# Editing a minibinder against a Mogibacterium PepSY domain-containing protein

The surface this binder covers has two characters: a hydrophobic helix near the target's N-terminus, and strands rich in acidic side chains with lysines scattered among them. The target is a PepSY domain-containing protein from Mogibacterium, possibly one domain of it, and the binder is a 66-residue, three-helix miniprotein.

Target sequence: MTKIFKIKTLAKFIALAVSISALGSAVGCSSNHDEKAVRKAKVTVQQAEETALKESNGGTVIGYEIDVDNETVVYEITVSDTNSVKEYKIDGESGKVLKVEADNFNSDSEDKALIGAKPQVDLAKAETLVKEKYAKAIIMKLKLDVNENALVYKVTVIDGKQTIDVKMSAVDGAFLTEENEDQDD

Starting binder: SRAQFEREKQIVARELIRALERYERTRSLDQFRRDGRRLKRRLDNGPARKLARRIYNFVLSQLEAQ

Computed backbone of the complex, before any changes:
């Protein structure tokens, strides 16, 4: 039996869920936990990419993000074709497609550059460049995005106890920015 | 930091409730998803980003079931 809540109830849920949330249960100490969960997952990100491509009947993988909720790993694979950008949520244990969301960017003309995008630095090359710079890190996010009308990769890595956010040019592979998220002094 | 997390919690609540109210008026899932993406970008690399994702995903699933 599926519970479907009224919109007003959902608004109260949002307020309650936020008010009871604490640092550490949502972020913080989770970087070591996330790395462990990803290493234990039965499905690799590469296998998730293959599944998403099969489900899409074509297109190009332009990014991925690894979402860890508690110990549950879900891969979010972004596939671009000539009509839209689709996000496939794939279970890290079973490899099943949990959900597919499409976006055609009707009111956001800048993001339309992702539809059918073929950047000079493709995903495989971008991944190689990131691994060369962060050899011991786990890539949690590597996604083609648009920044100030230019194609970039938004990257998140876990390197030891630190989570590092990187922006890299999709034109020439230059590392544009690097910021540590969780700087515990 | 704890202070930044508390500030971002307020942003999560405010923006998701605003997005839900807009959905009630427009019944547009596309607009709700766009509001969610905007919130995700606003919280990019912030300490409340996972909280926002969890709440957004639950609410979106509820709206899709309606």
């Amino acid at each position: 039996m599926t519970k479907i809540f009224k919109i007003k109830t959902l608004a109260k849920f949002i307020a309650l869920a936020v008010s009871i949330s604490a640092l550490g249960s949502a972020v913080g100490c989770s970087s070591n936990h996330d790395e462990k969960a990803v290493r234990k997952a039965k499905v690799t990100v590469q296998q998730a990419e293959e599944t998403a491509l099969k489900e899409s009947n074509g297109g190009t993988v332009i990014g991925y993000e690894i979402d860890v909720d508690n110990e549950t790993v879900v891969y979010e694979i972004t596939v671009s074709d000539t009509n839209s950008v689709k996000e496939y949520k794939i279970d890290g244990e079973s490899g099943k497609v949990l959900k597919v969301e499409a976006d055609n960017f009707n009111s956001d003309s800048e993001d339309k550059a992702l539809i059918g995008a073929k950047p000079q630095v493709d995903l495989a090359k971008a991944e190689t460049l990131v691994k060369e710079k962060y050899a011991k890190a786990i890539i949690m996010k590597l996604k083609l995005d648009v920044n100030e009308n230019a194609l970039v990769y938004k990257v998140t890595v876990i390197d030891g106890k630190q989570t590092i956010d990187v922006k890299m040019s999709a034109v020439d592979g230059a590392f544009l920015t690097e910021e540590n998220e969780d700087q515990d002094d | 930091s704890r202070a930044q997390f508390e500030r971002e919690k307020q942003i999560v609540a405010r923006e998701l409730i605003r997005a839900l109210e807009r959905y009630e008026r427009t019944r547009s899932l596309d607009q709700f998803r766009r509001d969610g993406r905007r919130l995700k970008r606003r919280l990019d690399n912030g300490p409340a980003r996972k909280l926002a994702r969890r709440i957004y995903n639950f609410v979106l699933s509820q709206l899709e079931a309606q």

At the outset, the binder's first and third helices enclose target Ile7, Leu10, Ile14 and Val18, while charged residues on its second and third helices meet the strands. All structures here are computed models, and the binding outcomes are predictions drawn from them, not measurements. Each step edits the baseline, meaning the best design so far.

## Step 1. Lys9Tyr

For this binder, Lys9Tyr is predicted to hinder binding severely. Lys9, in the first helix, rests against target Val18 and hydrogen-bonds to the backbone of Val18 and Ser21. With tyrosine, no reliable bound arrangement emerges, so there are no new contacts to compare. A bulky ring may fit poorly where a flexible chain reaches the backbone. Lysine stays.

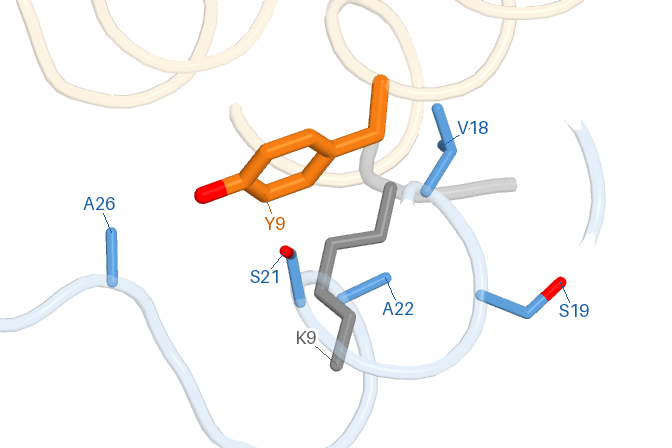
Lys9Tyr near target Val18, Ser21 and Ala22, with the old side chain gray, the new one orange and target residues blue. Only one of the repeated predictions is pictured each time, with dashes for its possible hydrogen bonds; some don't hold up in repeat predictions, and the text doesn't count them.

## Step 2. Ile55Val

Modeling suggests that, upon Ile55Val, the binder gains affinity. In the third helix, Ile55 contacts target Ile14 and Ala17; the smaller valine keeps only Ile14. Elsewhere, binder Lys40 loses both a salt bridge to target Glu65 and an unfavorable approach to Lys143. Trimming a methyl group may let the helices settle more comfortably, though the contacts do not establish this. Val55 enters the baseline.

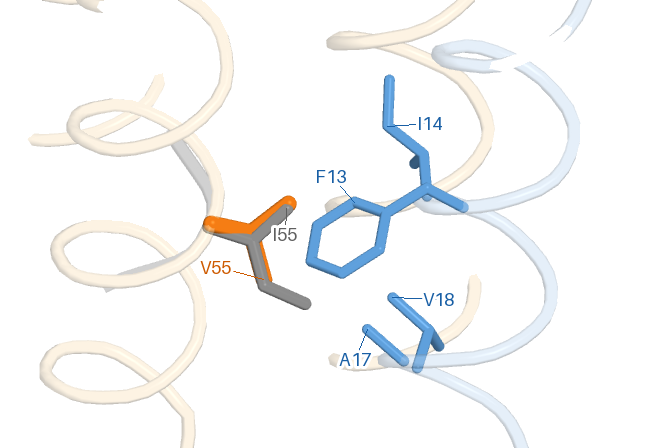
Ile55Val beside target Phe13, Ile14, Ala17 and Val18.

## Step 3. Pro47Arg

Predicted affinity following Pro47Arg turns out much higher. Pro47, near the start of the third helix, only grazes target Leu23. Arginine lies against Glu181 and forms a salt bridge with Asp182, in the target's acidic C-terminal tail.

The pose also shifts. Binder Ser1 gains hydrogen bonds to target Glu179 and Asn180, while binder Phe5 leaves target Ala22 and Leu23, and binder Lys9 loses its bond to target Val18. The positive charge plausibly helps recruit the tail as an additional binding surface. Arg47 is carried forward.

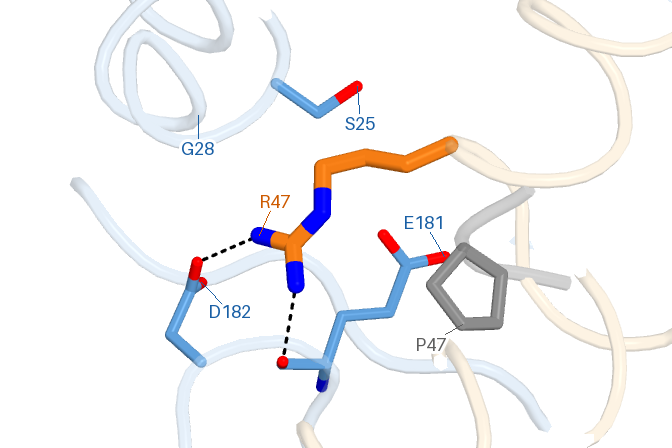
Pro47Arg near target Glu181 and Asp182, with the old binder laid onto the new pose.

## Step 4. Arg53His

When it comes to Arg53His, modeled binding gets worse. From the third helix, Arg53 forms salt bridges with target Asp67 and Asp69. Histidine, shorter and mostly uncharged, merely brushes Asp67 and Glu76. Binder Arg54 picks up a bridge to target Asp67, apparently without making up the loss. The baseline keeps Arg53.

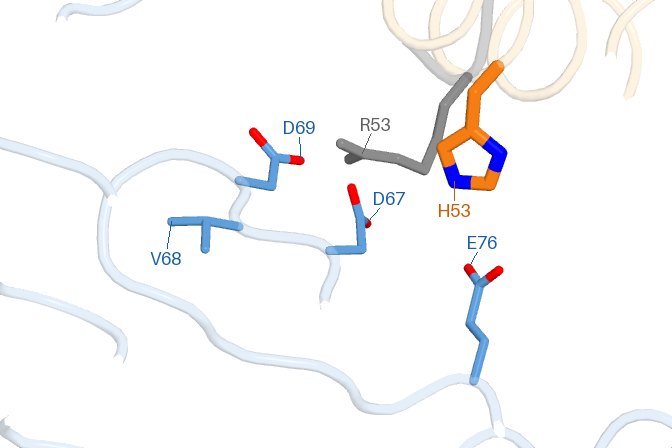
Arg53His facing target Asp67, Asp69 and Glu76.

## Step 5. Ala3Leu

In the Ala3Leu variant, predicted recognition of the target is intact. This first-helix residue hydrogen-bonds to target Asp185 through its backbone, and leucine preserves that bond while adding side-chain contact. A hydrophobic group probably gains little against an aspartate. Ala3 remains.

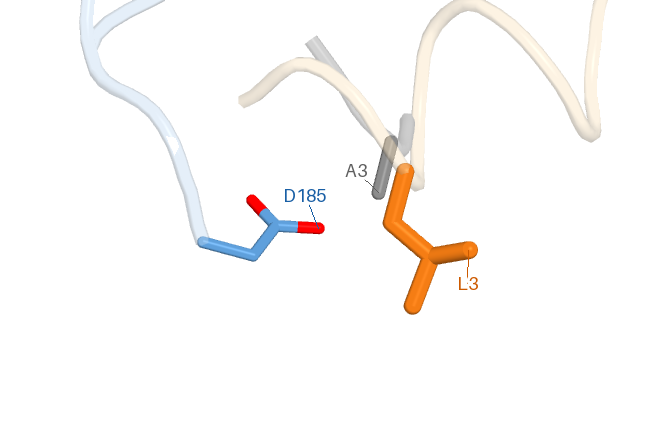
Ala3Leu beside target Asp185.

## Step 6. Phe5Ile

Phe5Ile is predicted to be roughly binding-neutral. In the baseline, this first-helix phenylalanine no longer has a consistent partner on the target, and isoleucine only skims target Glu181. Binder Lys40 and Arg53 exchange acidic partners with no evident net benefit. The edit is set aside.

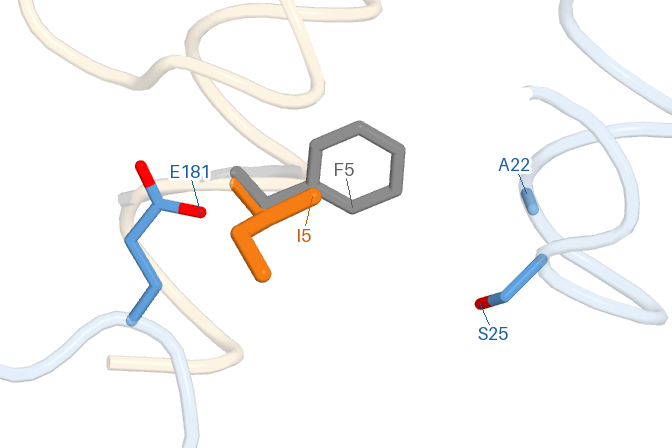
Phe5Ile near target Ala22, Ser25 and Glu181.

## Step 7. Arg2Pro

Modeling suggests that the binder loses affinity upon Arg2Pro. At the start of the first helix, Arg2 makes a backbone-to-backbone hydrogen bond with target Gln183. Proline sits against target Asp182, Gln183 and Asp184 but lacks that bond, and new bonds from binder Ser1 and Ala3 to target Asp184 do not rescue it. Proline has neither a backbone NH nor a positive charge, and either absence could matter beside this tail. Arg2 stays.

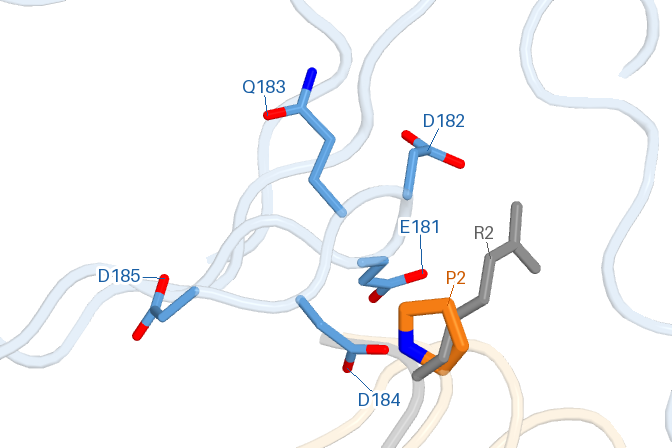
Arg2Pro alongside target Asp182, Gln183 and Asp184.

## Step 8. Arg53Tyr

Computed affinity following Arg53Tyr turns out lower. Tyrosine retains contact with target Asp67 but cannot reproduce arginine's salt bridges to Asp67 and Asp69. Together with the histidine result, this suggests that the acidic patch rewards positive charge more than simple contact. The baseline is unchanged.

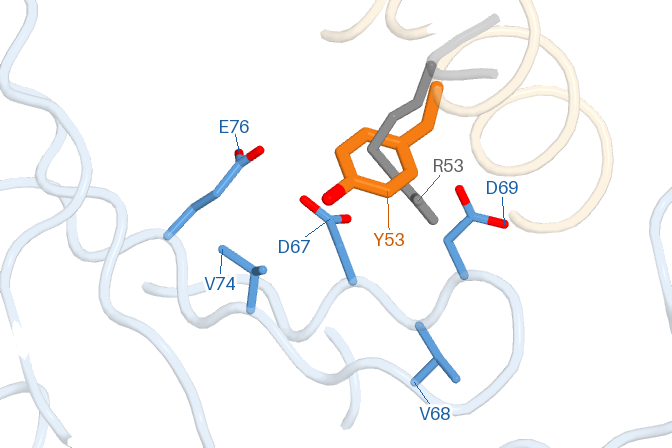
Arg53Tyr facing target Asp67, Asp69 and Glu76.

## Step 9. Ser1Thr

With Ser1Thr, predicted binding gets worse. The binder's N-terminal serine hydrogen-bonds to target Glu179, Asn180 and Asp185. Threonine keeps these bonds and adds packing against Glu179, Gln183 and Asp185. The contacts do not explain the decline, which shows that more contact need not mean a better design. Ser1 is retained.

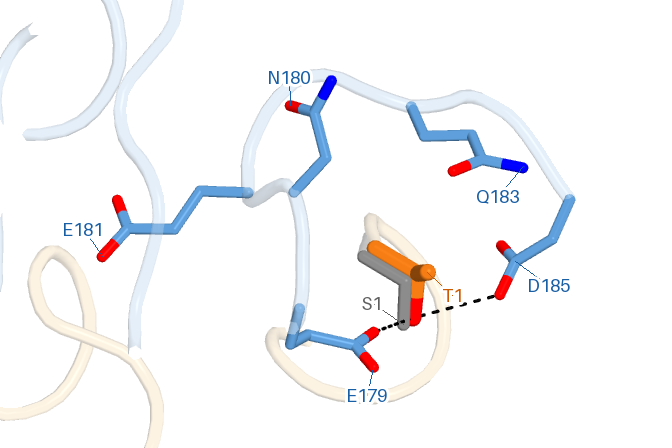
Ser1Thr among target Glu179, Asn180, Gln183 and Asp185.

## Step 10. Arg47Asn

In the Arg47Asn variant, modeled recognition is poorer. Asparagine hydrogen-bonds to target Glu181 and touches Leu23 and Val27, but the salt bridge to Asp182 disappears. Binder Phe5 returns to target Ala22 and Leu23. Since both proline and asparagine fare worse than arginine, a long, positive side chain seems to suit this site. Arg47 stays.

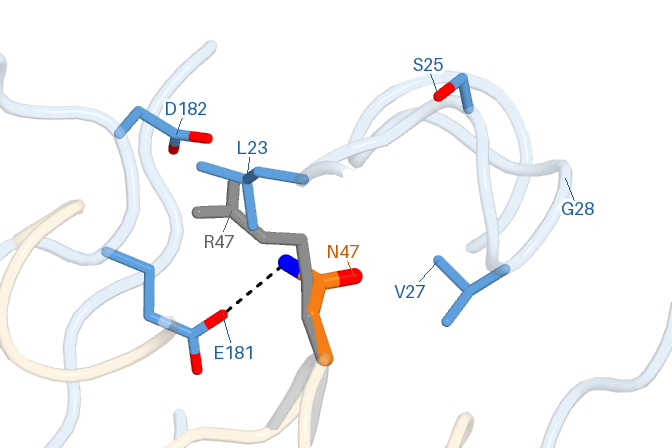
Arg47Asn near target Leu23, Val27, Glu181 and Asp182.

## Step 11. Arg49Leu

Arg49Leu is expected to leave binding about the same. In the third helix, Arg49 forms a salt bridge with target Glu65 and a hydrogen bond with Thr156, but also lies close to the positive Lys141. Leucine makes only glancing contact with Glu65 and Lys141. Lost attraction and relieved repulsion may roughly cancel. The baseline keeps arginine.

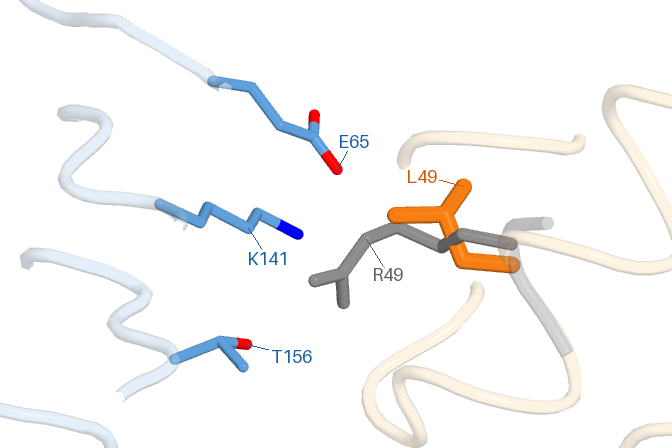
Arg49Leu near target Glu65, Lys141 and Thr156.

## Step 12. Asn45His

Modeling suggests that the binder retains its affinity upon Asn45His. Asn45, in the loop before the third helix, rests on target Glu181. Histidine does likewise and adds a hydrogen bond to that residue's backbone. The bond brings no clear gain, perhaps because it only replaces one made with water. Asn45 remains.

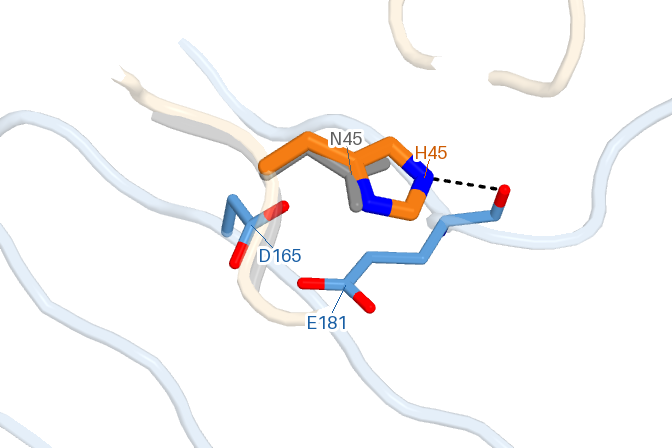
Asn45His near target Asp165 and Glu181.

## Step 13. Glu24Met

Predicted affinity following Glu24Met is essentially unchanged. In the first helix, Glu24 has only slight contact with target Ile7, and methionine has equally slight contact with Leu10. Although methionine is a closer chemical match to these hydrophobic neighbors, the position appears too peripheral to benefit. The edit is not kept.

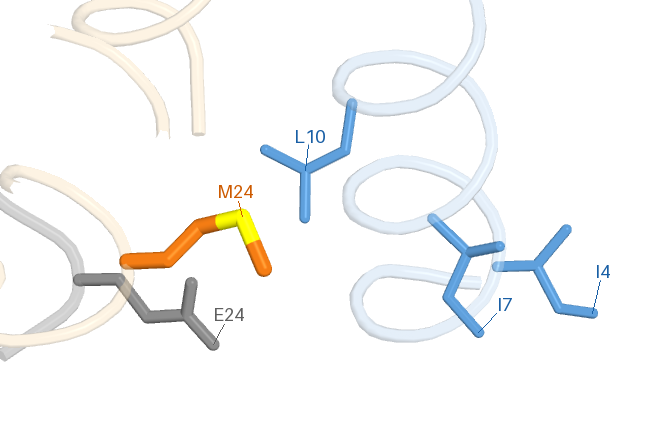
Glu24Met near target Ile4, Ile7 and Leu10.

## Step 14. Gln62Gly

With Gln62Gly, computed binding stays about where it was. Late in the third helix, Gln62 just reaches target Leu10 in the baseline, whereas glycine makes no persistent contact. This side chain seems to contribute little, and removing it offers no advantage. Gln62 stays.

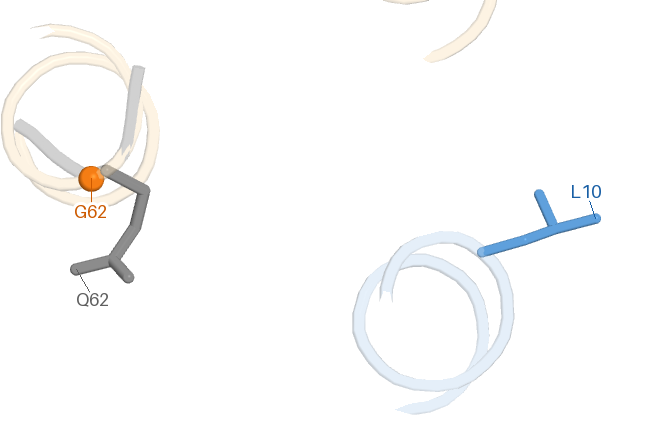
Gln62Gly beside target Leu10.

## Step 15. Arg37Gln

In the Arg37Gln variant, predicted recognition is poorer. From the second helix, Arg37 forms a salt bridge with target Glu101 and a hydrogen bond to the backbone of Ala102. Glutamine manages only a hydrogen bond to Glu101. Arginine's charge and reach probably both count along this acidic strand, so the baseline keeps it.

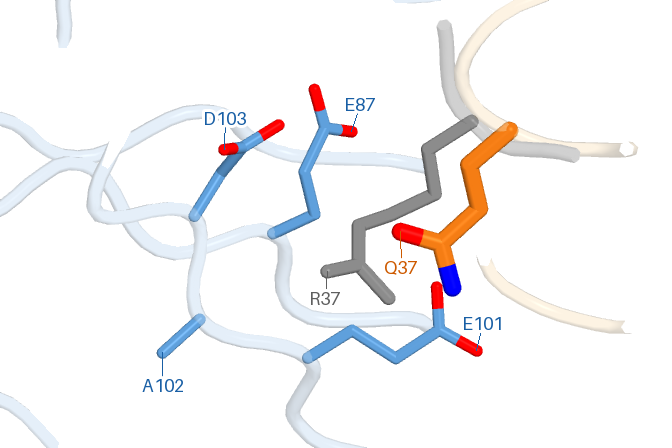
Arg37Gln facing target Glu101, Ala102 and Asp103.

## Step 16. Gly46Ser

For this binder, Gly46Ser is predicted to help binding. Gly46, at the start of the third helix, hydrogen-bonds to target Glu181 through its backbone. Serine keeps that bond and adds another through its hydroxyl, plausibly securing the tail further. Salt bridges also rearrange: binder Lys40 moves from target Glu65 and Asp67 to Glu87, and binder Arg53 trades target Asp69 for Glu65. Ser46 joins the baseline.

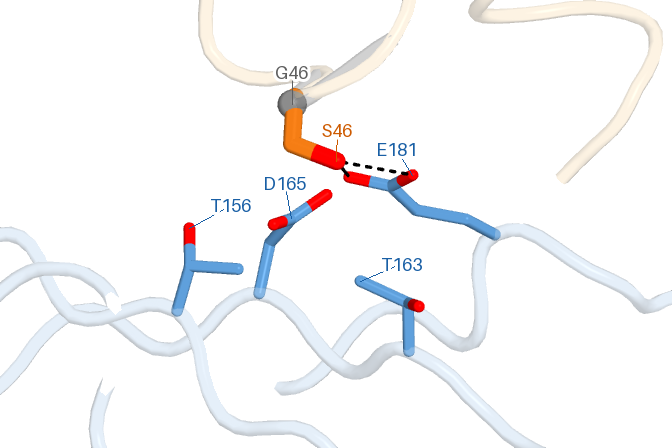
Gly46Ser near target Thr156, Asp165 and Glu181.

## The resulting design

The best design combines Ile55Val, Pro47Arg and Gly46Ser. Its interface is confidently modeled, and its predicted binding is far better than that of the starting binder.

Final binder: SRAQFEREKQIVARELIRALERYERTRSLDQFRRDGRRLKRRLDNSRARKLARRVYNFVLSQLEAQ

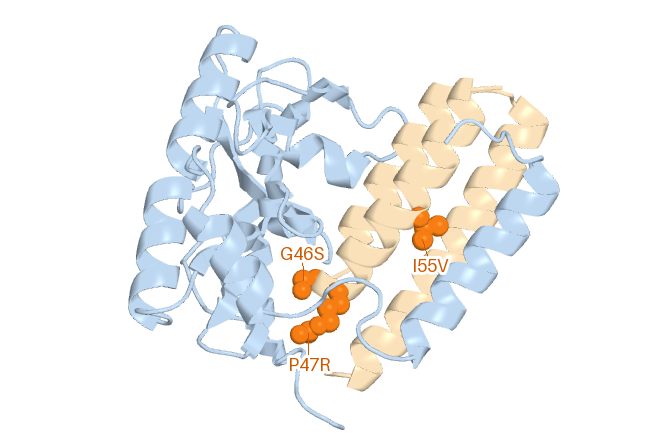
The whole final complex, with the target pale blue, the binder pale orange and side chains that differ from the start as orange spheres.

## What this target wants from a binder

Against the target's hydrophobic helix, the predictions favor nonpolar packing, with valine preferred to isoleucine at binder position 55. Binder Leu16, Ile17, Leu20, Phe58 and Val59 also cover this helix, though no step tests them. Lys9 is strongly preferred to tyrosine.

Across the acidic strands, the predictions favor long, positive side chains, notably binder Arg37 and Arg53, whose exact partners can vary. Binder Lys40, Arg41 and Arg54 supply further, untested salt bridges. Charge appears less valuable where a target lysine is close, as at binder position 49.

At the acidic tail, the predictions favor arginine at binder position 47, the small hydroxyl of serine at 46, and an N-terminus that keeps Ser1 and Arg2 for hydrogen bonding.

They weigh against a bulky ring at binder position 9, threonine at 1, proline at 2, and loss of the positive charge at 37, 47 or 53. The edits tried at 3, 5, 24, 45, 49 and 62 make little predicted difference.